# A minibinder against hypoxanthine phosphoribosyltransferase

The binder covers the N-terminal strand of hypoxanthine phosphoribosyltransferase from Candidatus Coatesbacteria, along with a largely hydrophobic patch near the enzyme's C-terminus. Every statement about binding here rests on computed structures and outcomes, with nothing measured in the laboratory.

Target sequence: MNSNIKIKLALDRDAIHQRVNEMGRDISADFKGKDFLLVGVLKGSVCFIADLMRALEVPYTLDFIGVSTYREGTTPSGRVEITYDLQSNFKDRDLLIVEDIVDTGITLDYLLGQLKVRGAKSIAVATLLNKKERRKIDVKTDYVGFEVENKFYVGYGLDYKGMYRHLPFLATLEN

Starting binder, 67 residues: DDALEDALIRIQIRLIEELAEDFDDIEIEVEENPKPGYIEVYIIIEASNSKGTYAKVLRFEIPKDNQ

Here is the predicted structure of the unmutated complex.
Amino acid sequence: MNSNIKIKLALDRDAIHQRVNEMGRDISADFKGKDFLLVGVLKGSVCFIADLMRALEVPYTLDFIGVSTYREGTTPSGRVEITYDLQSNFKDRDLLIVEDIVDTGITLDYLLGQLKVRGAKSIAVATLLNKKERRKIDVKTDYVGFEVENKFYVGYGLDYKGMYRHLPFLATLEN
Amino acid sequence: DDALEDALIRIQIRLIEELAEDFDDIEIEVEENPKPGYIEVYIIIEASNSKGTYAKVLRFEIPKDNQ
Repeated sequence: MNSNIKIKLALDRDAIHQRVNEMGRDISADFKGKDFLLVGVLKGSVCFIADLMRALEVPYTLDFIGVSTYREGTTPSGRVEITYDLQSNFKDRDLLIVEDIVDTGITLDYLLGQLKVRGAKSIAVATLLNKKERRKIDVKTDYVGFEVENKFYVGYGLDYKGMYRHLPFLATLEN
Repeated sequence: DDALEDALIRIQIRLIEELAEDFDDIEIEVEENPKPGYIEVYIIIEASNSKGTYAKVLRFEIPKDNQ
């Protein structure tokens, strides 16, 4: 039985770097004068938030949150759990959530709802990749790096079997 | 098996890393063709930039002893 694996460069280092700097300027203009919390969603946002931090032209406080999705058998349960919570007091603060990719919107919707109930003043979302074709829940994405196809992406924080998050580019993997 | 597939993916990623210095559009395909006693592997490399296209096909035989 034959098998084929195709890996293609999707977004190179320079394209990503340029876009992240553009986003940093746009966010900085919108957040000027605000005392806001910059929140990375672990683990996939690690590269994006590191570069975005260096591109922001306004002060902020950095924090992180980790979430997971439960599965029951072969059926997704739709339940999301916070596995690492914010360490900062965010009540009455403006929050900017930094994601690597938004596809179904389920995790993001849960996160936005939880933080709003817990007293966030406002919540905006920056995502590097927006995979609209996979969307199941209508969620807002205030800053979008790239509109992307329904493919599997690896690199720049996104992993395959826990590996390749370190790559300075994004590639697609097709089998 | 998973070990071979993971090793070939590592090779494909490594090739993209090397070629990304000079090329904008890079595609690496691996074909695995089982044969009696070995696995025939093709690595198909295509890369391009504003100046031209680089293309190469590599062929390997990997002994079957833990399929």

The binder's first strand pairs with the target's through backbone hydrogen bonds to target S3, I5, I7 and L9. Its first helix lies alongside, against target I5, I7, L9, Y160, Y164, L167, F169 and L173. Each step mutates the baseline, meaning the best design so far, and is compared with it. Residues belong to the binder unless marked as the target's.

## Step 1: Q12→M, I26→V, E29→V

With Q12→M, I26→V and E29→V, predicted affinity is higher, and this design becomes the baseline. In the helix, Q12 hydrogen-bonds to the backbone of target I5 and touches target I7, whereas methionine lies across target I5, K6 and I7. On the strand, V29 trades glutamate's hydrogen bond to target N4 for packing against target K6, and V26 keeps isoleucine's backbone bond and contact with target L9. Broader nonpolar contact may explain the gain, though no single mutation can be credited.

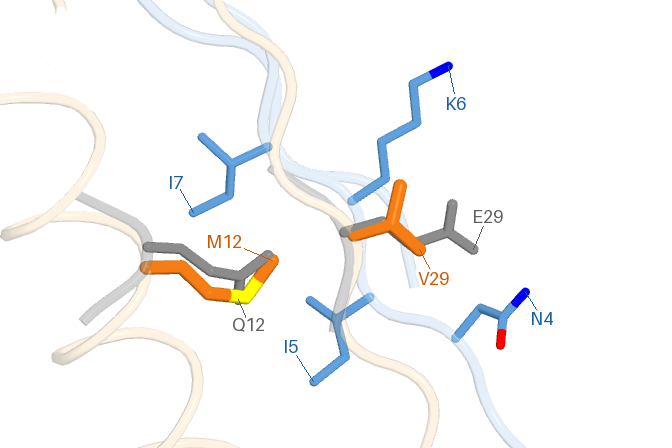
Q12→M and E29→V beside target N4, I5, K6 and I7, with old side chains gray, new ones orange and target residues blue. In every panel, a dashed line is a polar contact in that particular model; the text follows the consensus of the predictions, so the two can differ.

## Step 2: I16→V, E32→K

Predicted affinity is higher with I16→V and E32→K, and both are carried forward. The smaller helix residue V16 still meets target L9 and F169 but gives up target I7 and K8. K32 makes the same backbone bond to target S3 that glutamate does. E5 regains a contact with target I5 that it lost in step 1, while A20 loses one with target F169. These contacts do not readily explain the improvement.

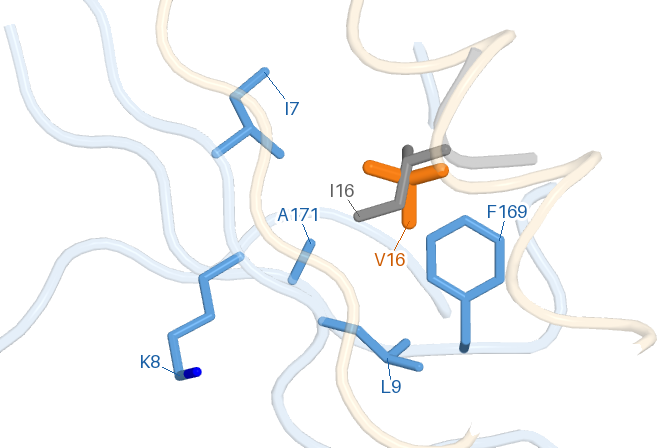
I16→V among target I7, K8, L9, F169 and A171.

## Step 3: D2→E, I28→V, D65→P

D2→E, I28→V and D65→P leave predicted affinity about the same, so the baseline stays. The longer E2 forms a salt bridge with target K161, perhaps too exposed to water to add much. V28 preserves the backbone bond to target I7, and loop position 65 has no lasting target contact as either residue.

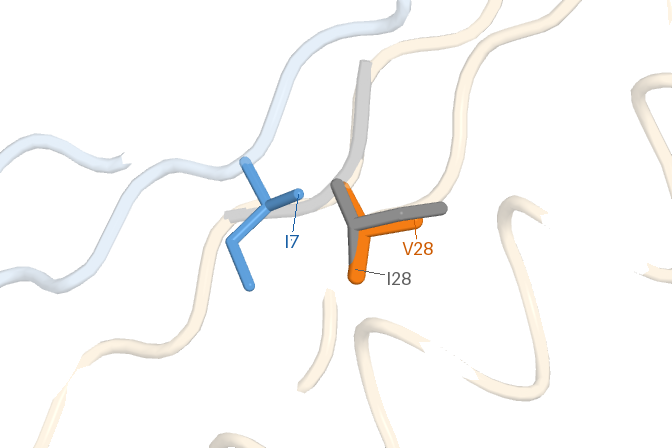
I28→V next to target I7.

## Step 4: I28→V, E31→K

Pairing I28→V with E31→K gives lower predicted affinity. V28 again bonds to target I7, and position 31 only grazes target S3 and N4 before and after. However, E27 loses the salt bridge it makes with target K8 in the baseline. Since step 3 tolerates V28, the lysine is the likelier cause, possibly because it adds positive charge near a lysine-bearing target strand.

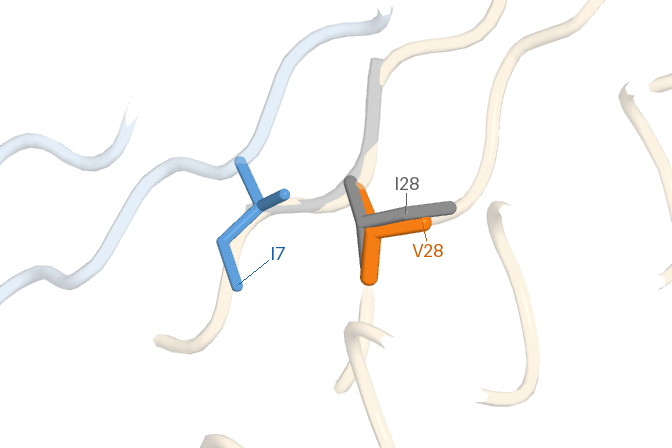
I28→V beside target I7.

## Step 5: N33→V, V57→I

N33→V and V57→I make no clear difference to predicted affinity. Valine gives up asparagine's hydrogen bond and packing with target N2, which suggests that this contact at the strand's end matters little. Position 57, in the third strand, has no steady contact with the target either way.

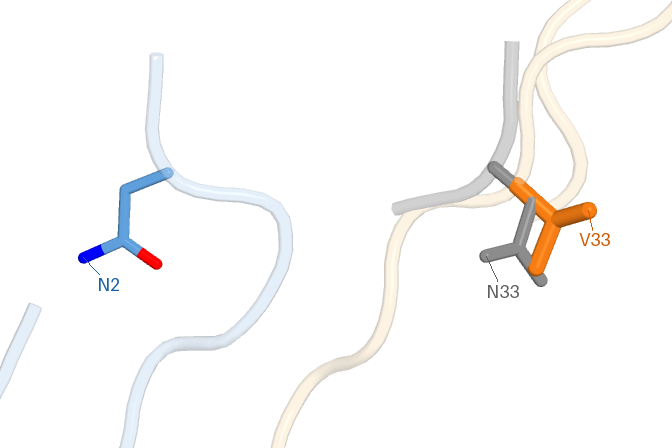
N33→V near target N2.

## Step 6: D2→E, K32→L

Predicted affinity holds roughly level with D2→E and K32→L. The salt bridge from E2 to target K161 reappears, again without evident benefit. Leucine keeps the bond from position 32 to target S3, which uses main-chain atoms and needs no lysine.

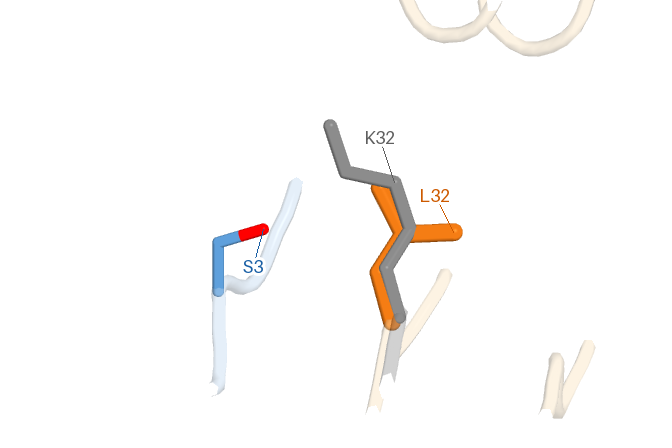
K32→L alongside target S3.

## Step 7: K32→L, N33→V

Combining K32→L and N33→V leaves predicted affinity essentially unchanged. L32 stays paired with target S3, and V33 rests against target N2 without asparagine's hydrogen bond. This end of the strand appears to accept nonpolar side chains without profiting from them.

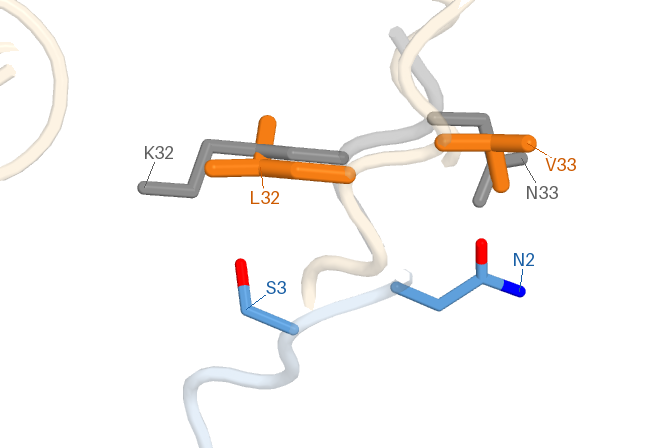
K32→L and N33→V opposite target N2 and S3.

## Step 8: L8→V, E17→Y

With the helix mutations L8→V and E17→Y, predicted affinity is lower. V8 packs against target I5, which leucine only brushes, and Y17 adds target P168 to glutamate's contact with target F169. The added contacts do not account for the loss. Valine's poorer helix propensity or the removal of a negative charge may contribute.

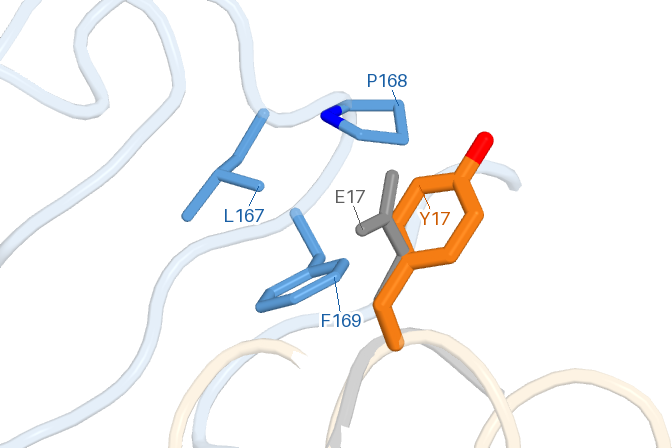
E17→Y by target L167, P168 and F169.

## Step 9: E5→R, K32→L

E5→R with K32→L yields about the same predicted affinity. Arginine retains glutamate's packing on target I5 and adds hydrogen bonds to target S3, N175 and the backbone of target N4. L32 remains bonded to target S3. The new polar bonds may only repay the cost of displacing water and immobilizing a long side chain.

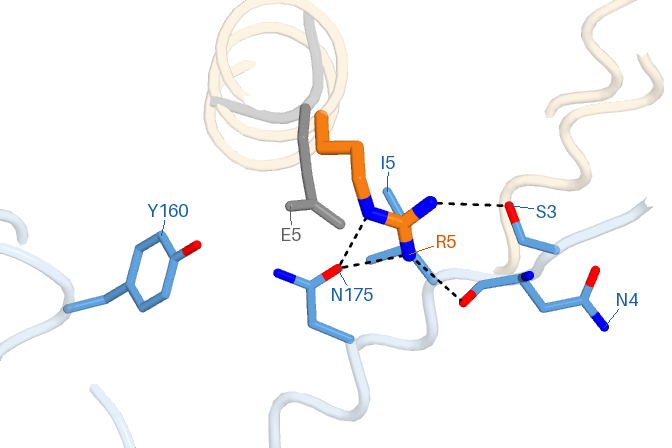
E5→R among target S3, N4, I5, Y160 and N175.

## Step 10: A20→D, V29→E, K32→R

Predicted affinity is far lower after A20→D, V29→E and K32→R. In the helix, D20 loses alanine's light touch on target L9. E29 gives up valine's packing on target K6, and E27 loses its salt bridge to target K8. R32 keeps the pairing with target S3 and adds hydrogen bonds to target N2 and S3. The lost packing and a charge near nonpolar target L9 are plausible causes, but they are not tested separately.

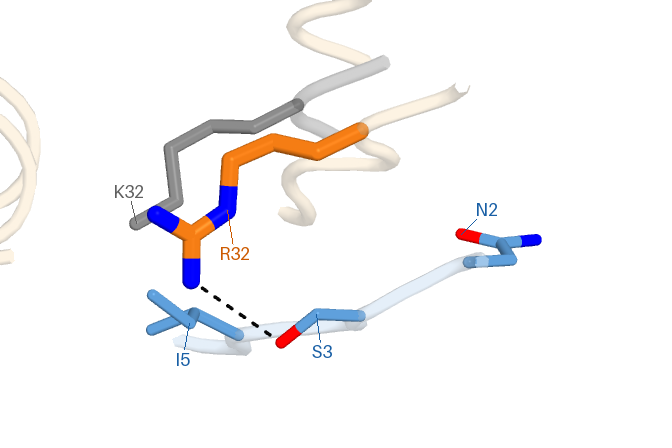
K32→R near target N2, S3 and I5.

## Step 11: M12→L, V29→E, K32→E

M12→L, V29→E and K32→E together lower predicted affinity. Leucine touches target I5 and I7 but misses target K6, which E29 also barely reaches. E32 loses the backbone bond to target S3, and the bridge from E27 to target K8 disappears again. Although V16 and I28 gain contact with target I7, the looser hold along the target strand probably counts for more.

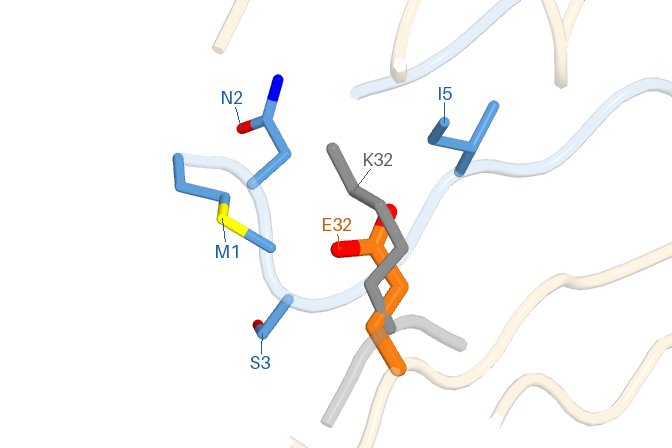
K32→E beside target M1, N2, S3 and I5.

## Step 12: M12→Y, F23→Y, V26→M

With M12→Y, F23→Y and V26→M, predicted affinity is far lower. The complex has no reliable modelled arrangement, so the new contacts are unknown. In the baseline, M12 lies across target I5, K6 and I7, loop residue F23 grazes target L9, and V26 pairs with target L9. A rigid ring at 12 may crowd the interface, or methionine may support the strand at 26 less well than a β-branched residue.

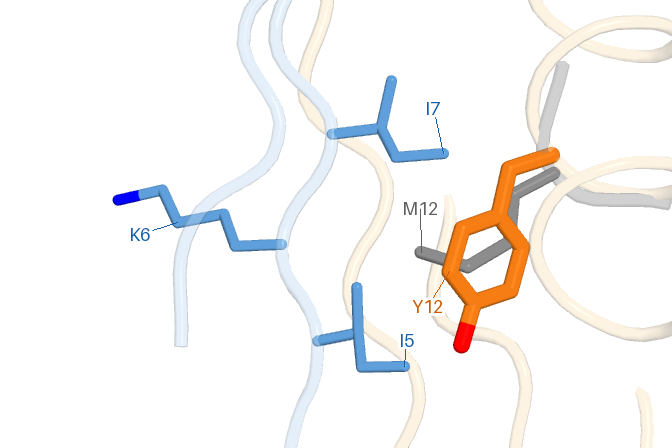
M12→Y with target I5, K6 and I7.

## Step 13: V26→P, V29→Q

V26→P and V29→Q result in lower predicted affinity. Proline keeps valine's packing and backbone bond with target L9, presumably through its carbonyl, since it has no amide hydrogen. Q29 only skims target I5 and K6. As in steps 10 and 11, a polar residue at 29 accompanies a loss, although proline may also strain the strand.

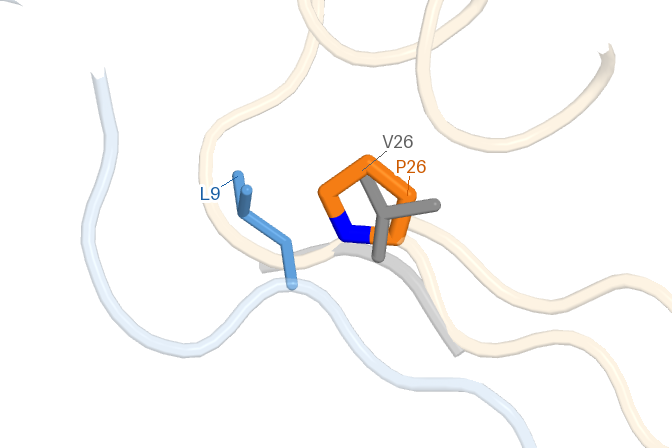
V26→P against target L9.

## Step 14: V26→M, I28→Y

Predicted affinity falls sharply with V26→M and I28→Y, and the binder cannot be placed with confidence. The replaced residues pair with target L9 and I7, respectively, and both are β-branched, a shape that favors strands. M26 is shared with step 12, which makes it suspect, but tyrosine may also be too bulky at 28.

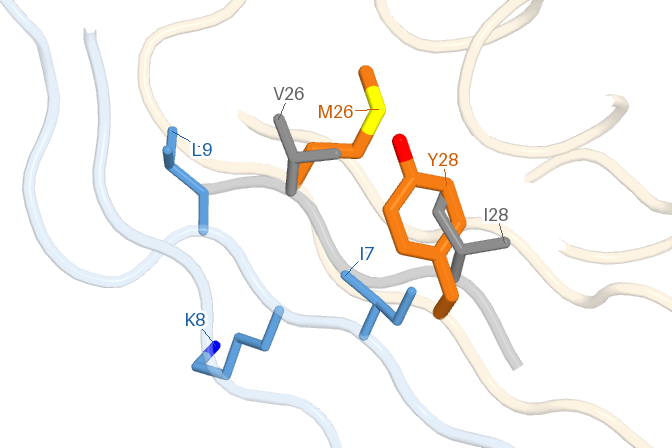
V26→M and I28→Y, laid onto the baseline's pose, with target I7, K8 and L9.

## Step 15: E5→Q, E27→Y, K32→S

The set E5→Q, E27→Y and K32→S has lower predicted affinity. Y27 lies against target K6 and K8 but cannot replace glutamate's salt bridges to them. Q5 loosens the contact with target I5, while S32 keeps the backbone bond to target S3. Lost charge pairing is the most direct explanation, though it is not isolated.

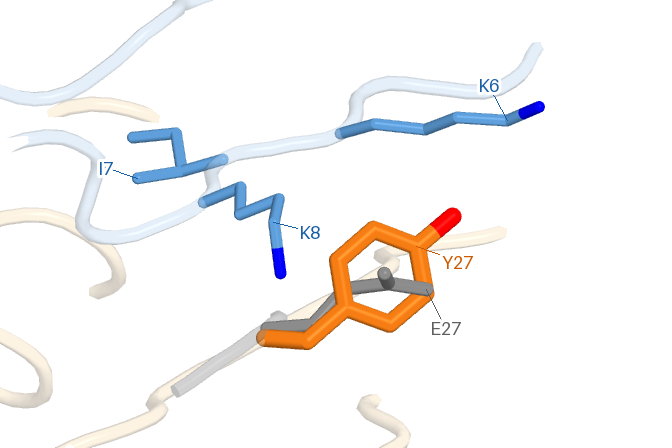
E27→Y facing target K6, I7 and K8.

## Step 16: E21→L, V30→A

E21→L and V30→A bring far lower predicted affinity, with no dependable model of the complex. In the baseline, helix residue E21 has no steady target contact, and V30 bonds to the backbone of target I5. A new surface hydrophobe or a weaker strand former could each disturb the binder, but the contacts cannot distinguish these possibilities.

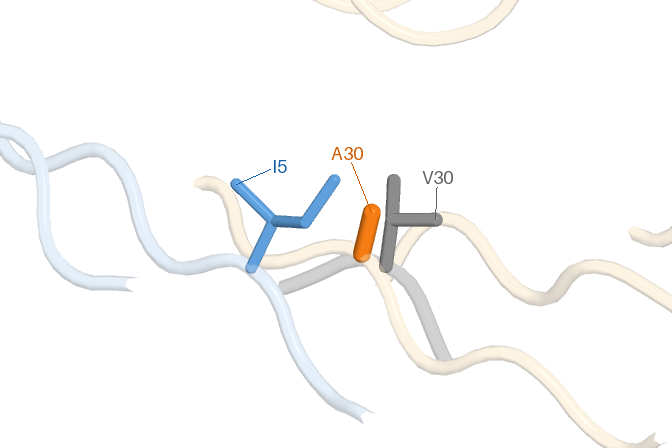
V30→A, laid onto the baseline's pose, next to target I5.

## Step 17: I28→V, V30→A, N33→V

Predicted affinity is about level with the baseline after I28→V, V30→A and N33→V. V28 and A30 keep the backbone bonds to target I7 and I5, while V33 loses the hydrogen bond to target N2. In the helix, V16 and A20 settle against target I7 and L9, respectively. Alanine is thus tolerated at 30 here, which points to E21→L, alone or combined with it, as the problem in step 16.

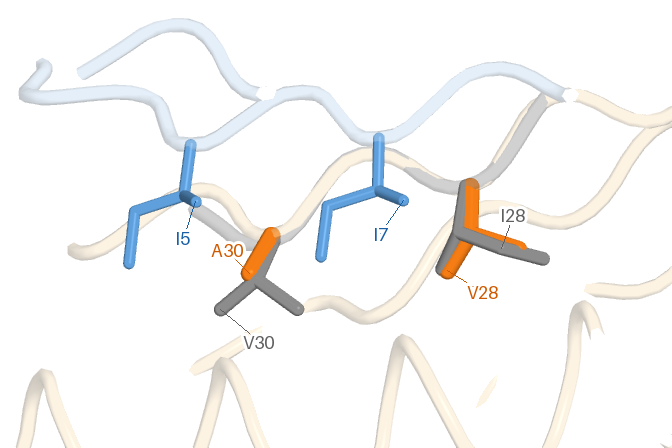
I28→V and V30→A along target I5 and I7.

## The final design

The best design comes from step 2 and carries Q12→M, I16→V, I26→V, E29→V and E32→K. Its predicted affinity is higher than that of the starting binder, and its interface is modelled with confidence.

Final sequence: DDALEDALIRIMIRLVEELAEDFDDVEIVVEKNPKPGYIEVYIIIEASNSKGTYAKVLRFEIPKDNQ

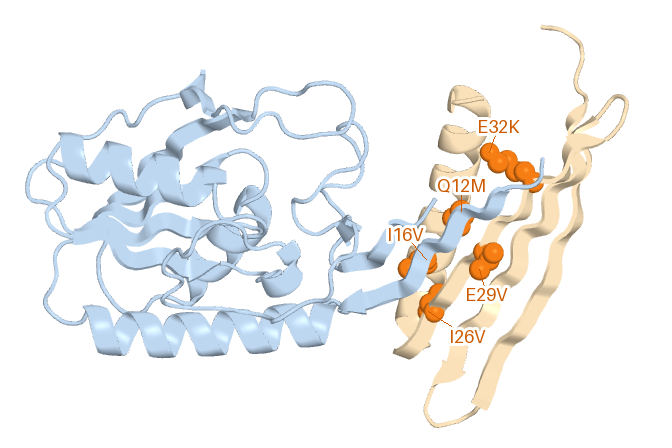
The whole final complex, with the target pale blue, the binder pale orange and the side chains that differ from the start as orange spheres.

## What this target wants

The predictions favor a binder strand whose positions 26, 28, 30 and 32 pair with the backbone of target L9, I7, I5 and S3. Compact nonpolar residues suit the first three, while 32 accepts lysine or leucine. On the neighboring positions, they favor valine at 29 against target K6 and glutamate at 27 bridging target K6 and K8. Every variant that loses the bridge to target K8 has lower predicted affinity.

In the helix, the favored face is nonpolar. I9 meets target I5, Y160 and L173, flexible M12 spans target I5 to I7, I13 meets target I7, Y164 and L167, and V16 covers target L9 and F169. I9 and I13 are never varied, so their role is inferred from contacts alone.

Extra polar contacts from positions 2 and 5 bring no predicted gain. The predictions disfavor designs with tyrosine at 12 or 28, methionine or proline at 26, a polar residue at 29, aspartate at 20, leucine at 21, lysine at 31, or V8 with Y17. Each of these appears only alongside other mutations, so the individual cautions remain inferences.